A tryptophan on a loop is the landmark of this site on the acylphosphatase from Candidatus Cloacimonadota. The binder, a nanobody, surrounds that side chain and runs its CDR3 along a nearby target strand.

Target sequence: MPTWELYANGRVQGVGFRYYVWKIASELGIKGYVQNQWDGTVKIVAQAEEHTLQTFQQIVSQGTKYAKVKELQIYKLDSVEKYNDFEIR

Starting nanobody: QVQLVESGGGLVQAGGSLRLSCAASGLTLSTYNVAWFRRAPGKEREFVAAIRWDGDTTYYADSVKGRFTISRDHAKNTVSLQMNSLRPEDTAVYYCAAKPNVTATTINTGKRETYWGQGTRVTVSA

All complexes here are modelled, and all binding outcomes are predicted from them rather than measured. Numbering is sequential along each chain and follows no antibody scheme.

The tryptophan, target Trp38, lies against binder Asn33, Ala35, Phe37, Phe47, Ala50 and Lys99. Each design makes one mutation in the incumbent, the best design so far, and is compared with it.

N33H changes a CDR1 asparagine that rests against target Trp38 and Asp39 and hydrogen-bonds to Asp39. Following this mutation, the complex shows severely impaired predicted binding. The variant has no reliable pose, but a rigid ring may fit poorly where the small amide sits.

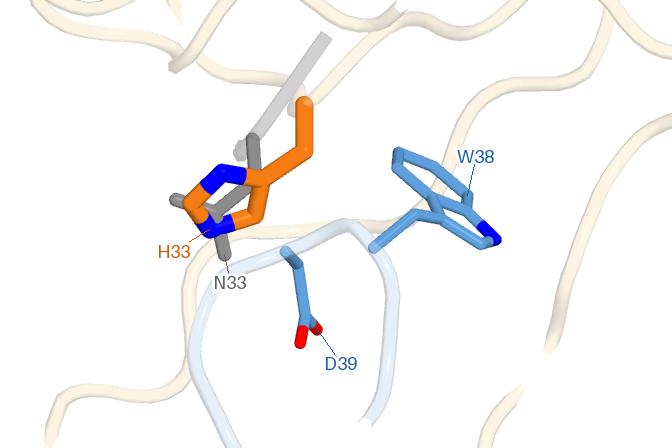
N33H beside target Trp38 and Asp39, with the old side chain gray, the new one orange and target residues blue. These views use one predicted model apiece and draw its polar contacts as dashes; the text follows the consensus of the predictions, so the two can differ.

R52S replaces a CDR2 arginine that hydrogen-bonds to target Asn9 and the backbone of Asp39. Predicted binding after the mutation is reduced. The binder's placement is uncertain, though serine is presumably too short to reach these partners.

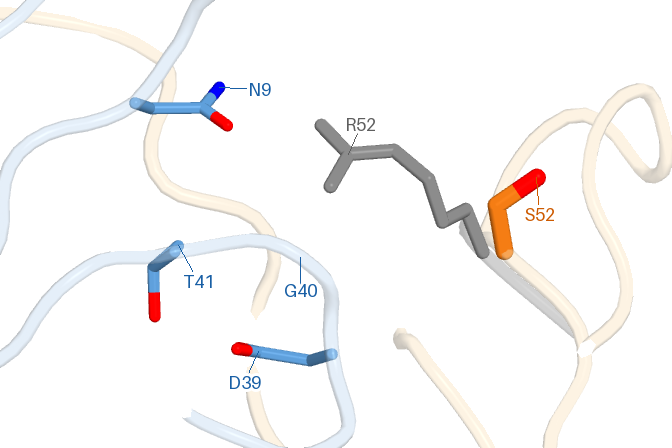
R52S with target Asn9, Asp39, Gly40 and Thr41.

R112K alters a CDR3 arginine that lies against target Tyr7 and Tyr75, forms a salt bridge with Asp39 and hydrogen-bonds to Thr41. With lysine in place, the binder is expected to hold the target far more loosely. No dependable structure emerges. Since the charge is retained, the flat, hydrogen-bonding guanidinium group is probably what matters.

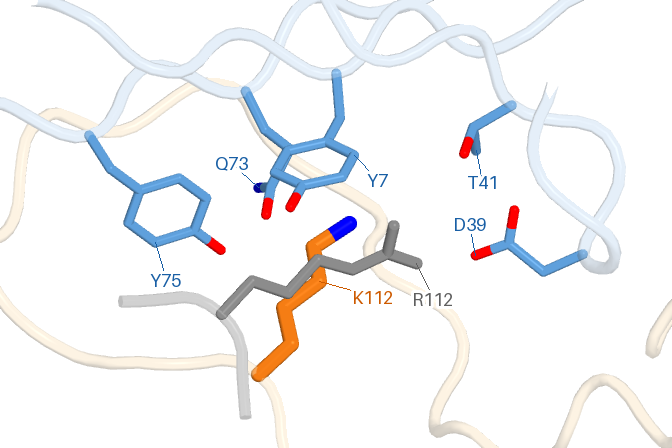
R112K among target Tyr7, Asp39, Thr41, Gln73 and Tyr75.

T105V changes a CDR3 threonine that touches target Leu72 and hydrogen-bonds to its backbone. If you make this mutation, computed binding goes down sharply. The new contacts cannot be assigned, but valine is nearly the same shape, which points to the missing hydroxyl.

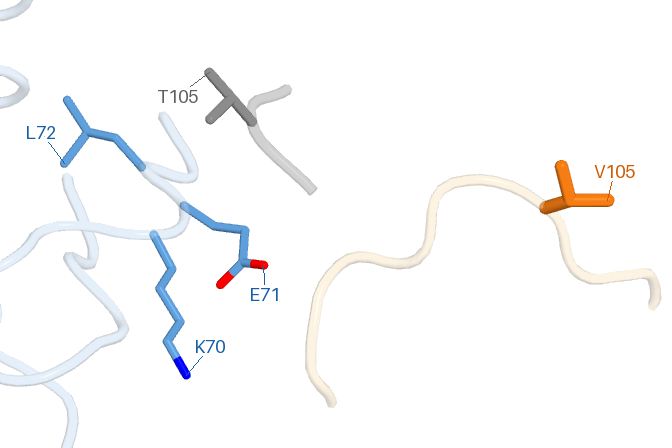
T105V laid onto the incumbent's pose, near target Lys70, Glu71 and Leu72.

N33Y returns to the CDR1 asparagine that contacts target Trp38 and Asp39. Following the mutation, the modelled complex shows impaired binding. Its geometry is unsettled. Tyrosine costs less than histidine, so size alone is an unlikely explanation, and neither ring may reproduce the amide's bond to Asp39.

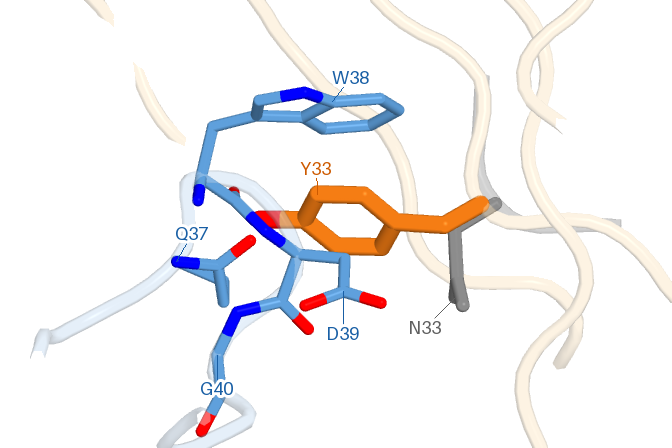
N33Y laid onto the incumbent's pose, near target Gln37, Trp38, Asp39 and Gly40.

N108K sits where CDR3 pairs, backbone to backbone, with target Ile74 and Lys76. The asparagine side chain also bonds to the Ile74 backbone and leans on target Tyr75. Predicted binding after the mutation is greatly improved, and this design becomes the incumbent. Lysine gives up the side-chain bond but keeps the pairing and the Tyr75 contact, while binder Lys99 gains a salt bridge to target Asp39. The longer aliphatic chain may suit the tyrosine ring, and the new bridge may contribute.

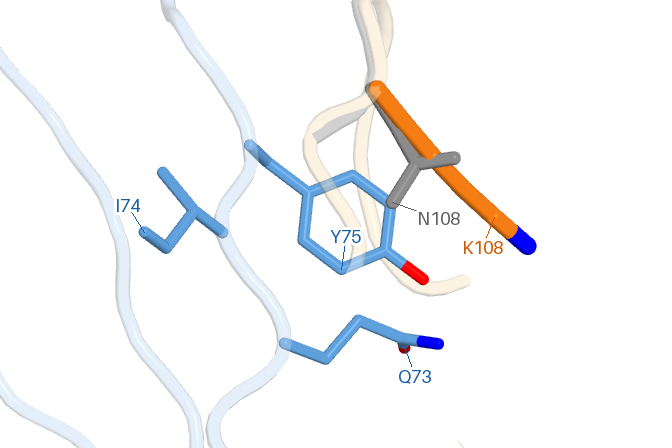
N108K with target Gln73, Ile74 and Tyr75.

T109Y enlarges the next CDR3 residue, which only grazes target Tyr75 and Lys76. With tyrosine there, the binder is predicted to bind about as before, so the mutation is not kept. The ring settles against Lys76, binder Gly110 pairs with that residue's backbone, and binder Thr106 bonds to target Gln73. These extra contacts bring no evident benefit.

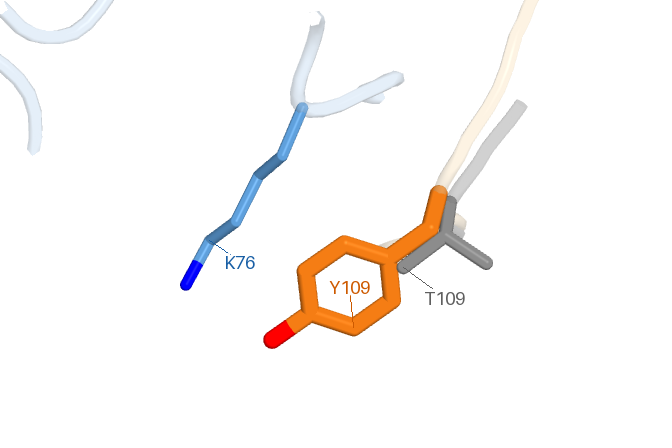
T109Y beside target Lys76.

R52S now comes on the Lys108 background, again removing the arginine that bonds to target Asn9 and the Asp39 backbone. If you make it here, predicted binding goes down. Serine holds no lasting contact with the target, supporting the idea that this position needs reach.

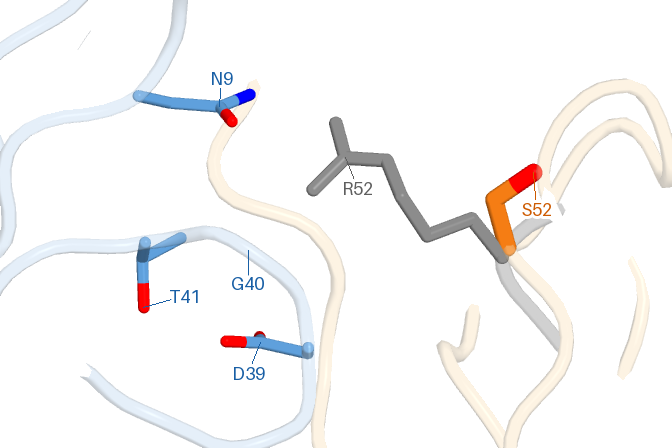
R52S shown against target Asn9, Asp39, Gly40 and Thr41.

A50T changes a CDR2 alanine nestled against target Trp38. Following the mutation, the complex shows impaired computed binding. Threonine hardly meets the tryptophan, binder Asn33 and Lys99 lose their polar links to target Asp39, and binder Arg52 loses its bond to target Asn9. The branched side chain probably nudges the target loop out of its seat.

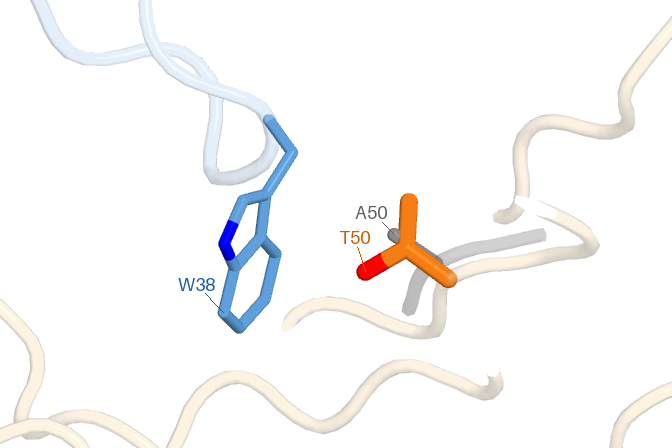
A50T beside target Trp38.

V102W replaces a CDR3 valine that contacts target Asn9 and Gln73 and bonds to Asn9 through its own backbone. Predicted binding after the mutation is greatly reduced. Tryptophan spreads across target Tyr7, Asn9, Glu71, Leu72 and Gln73, and binder Thr106 gains a bond to Gln73. However, the backbone bond to Asn9 disappears, binder Lys99 leaves target Asp39, and binder Arg112 loses its bond to target Thr41. The bulk seems to pry apart the polar network.

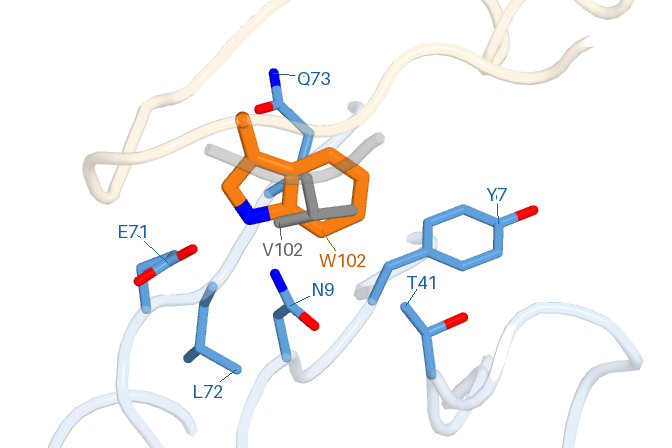
V102W among target Tyr7, Asn9, Thr41, Glu71, Leu72 and Gln73.

R52Y puts an aromatic ring in place of the arginine linking target Asn9 and the Asp39 backbone. Once it is made, the binder is expected to bind far more loosely. Tyrosine lies against target Asp39 and Gly40 and bonds to their backbones, but the Asn9 bond is gone, as is the salt bridge from binder Lys99 to Asp39. The stiff ring apparently cannot bridge loop and strand as arginine does.

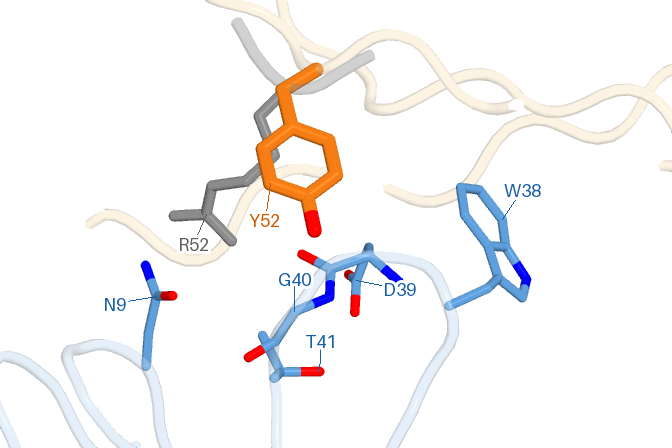
R52Y with target Asn9, Trp38, Asp39, Gly40 and Thr41.

G110L adds a side chain to a CDR3 glycine that skims target Tyr75, Lys76 and Leu77. If you make this mutation, predicted binding drops steeply. There is no trustworthy pose to inspect. Leucine may lack room, or CDR3 may need a backbone turn that glycine adopts more easily.

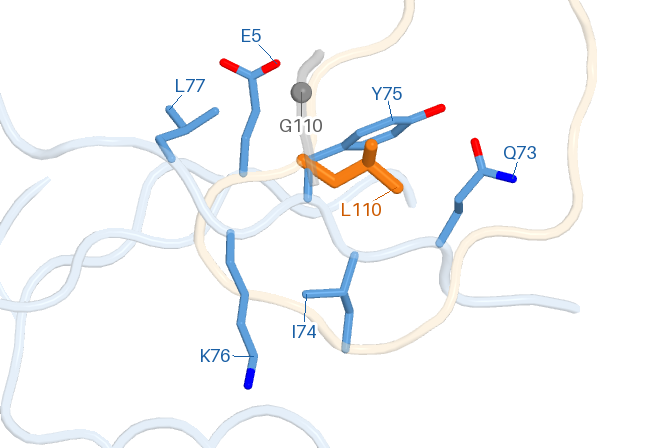
G110L laid onto the incumbent's pose, near target Glu5, Gln73, Ile74, Tyr75, Lys76 and Leu77.

N101R changes a CDR3 asparagine in marginal contact with target Asn9. Following the mutation, the complex shows improved predicted binding, and Arg101 joins Lys108 in the incumbent. The arginine finds no stable partner on the target, and binder Lys99 loses its salt bridge to target Asp39. The contacts do not explain the gain, though they suggest that this bridge is dispensable.

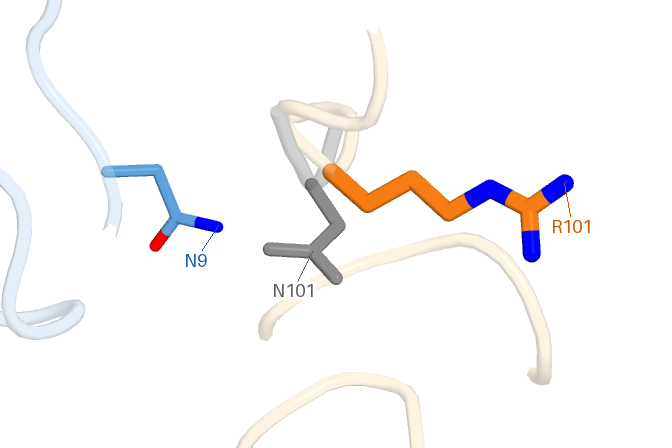
N101R beside target Asn9.

T103V swaps hydroxyl for methyl on a CDR3 residue that brushes target Glu71. Computed binding after the mutation is improved, and Val103 is carried forward too. Valine touches Glu71 just as lightly, so the interface offers no clear reason. An effect on the shape of CDR3 is possible.

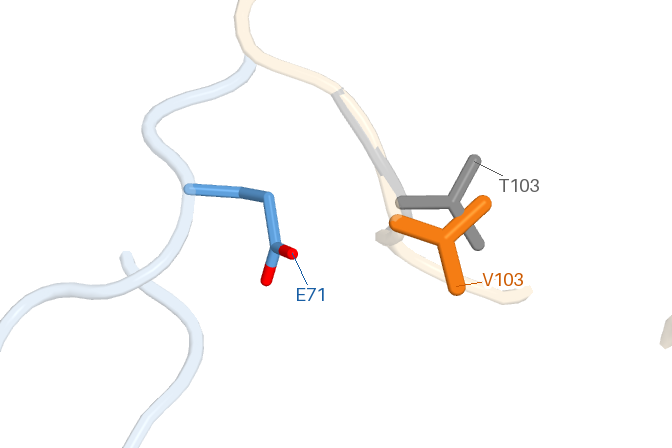
T103V beside target Glu71.

R52Q substitutes a shorter, neutral amide for the arginine bonded to target Asn9 and the Asp39 backbone. With glutamine in place, the binder is predicted to bind more loosely. The Asp39 backbone bond survives but the Asn9 bond does not, a loss shared with serine and tyrosine and plausibly part of the cost of each.

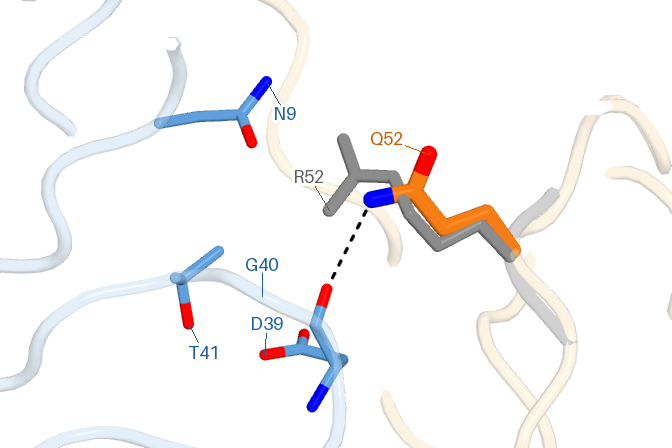
R52Q with target Asn9, Asp39, Gly40 and Thr41.

Y59S removes a CDR2 ring that, in the incumbent, covers target Asp39 and Gly40. If you make this mutation, modelled binding goes down. Serine keeps no consistent contact, and binder Arg112 loses its bond to target Thr41. The tyrosine likely braces the target loop for its other partners.

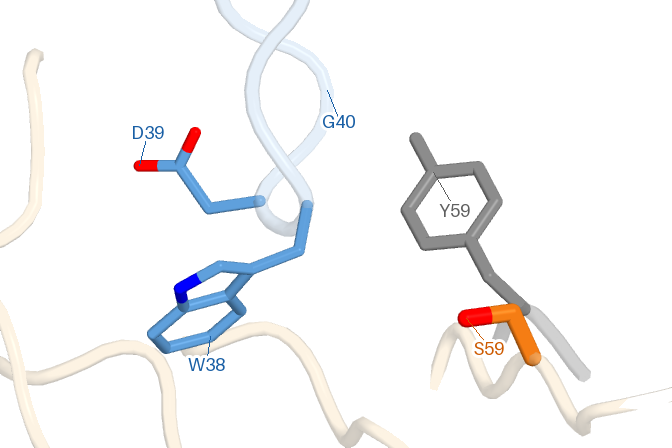
Y59S near target Trp38, Asp39 and Gly40.

The best design overall carries N108K, N101R and T103V. It is predicted to bind far better than the start, with a confidently modelled interface.

Final nanobody: QVQLVESGGGLVQAGGSLRLSCAASGLTLSTYNVAWFRRAPGKEREFVAAIRWDGDTTYYADSVKGRFTISRDHAKNTVSLQMNSLRPEDTAVYYCAAKPRVVATTIKTGKRETYWGQGTRVTVSA

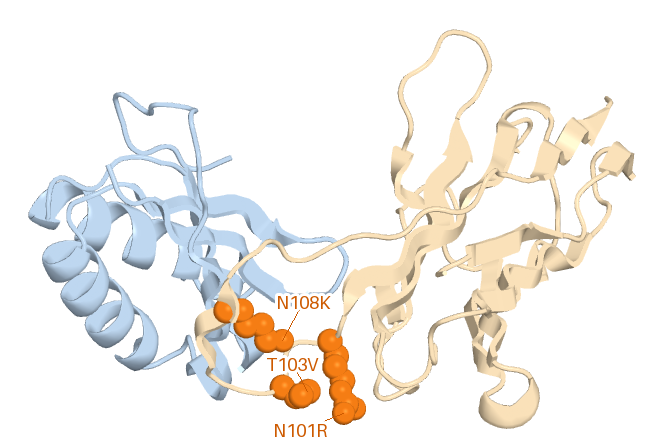
The whole final complex, target pale blue and binder pale orange, with the side chains from N101R, T103V and N108K as orange spheres.

The predictions favor a close-fitting pocket for target Trp38, lined by binder Ala35, Phe37, Phe47, Ala50 and Lys99. Of these, only position 50 is varied, and it prefers the smaller alanine to threonine. Around target Asp39, they favor specific side chains on the binder: a compact amide at 33, an arginine at 52 that also reaches target Asn9, a tyrosine at 59, and an arginine at 112 that combines a salt bridge with hydrogen bonding and contact with aromatic rings.

Along the target strand from Leu72 to Lys76, they favor backbone pairing through binder positions 106 and 108, with a hydroxyl at 105, lysine at 108 and glycine at 110. At the margin, binder Arg101 and Val103 are preferred for reasons the contacts leave open.

The mutations to avoid, on these predictions, are rings at 33, added bulk at 50, 102 or 110, replacements for Arg52, and seemingly conservative swaps such as R112K and T105V. A side chain that touches more of the target is not necessarily favored, particularly when it displaces existing hydrogen bonds.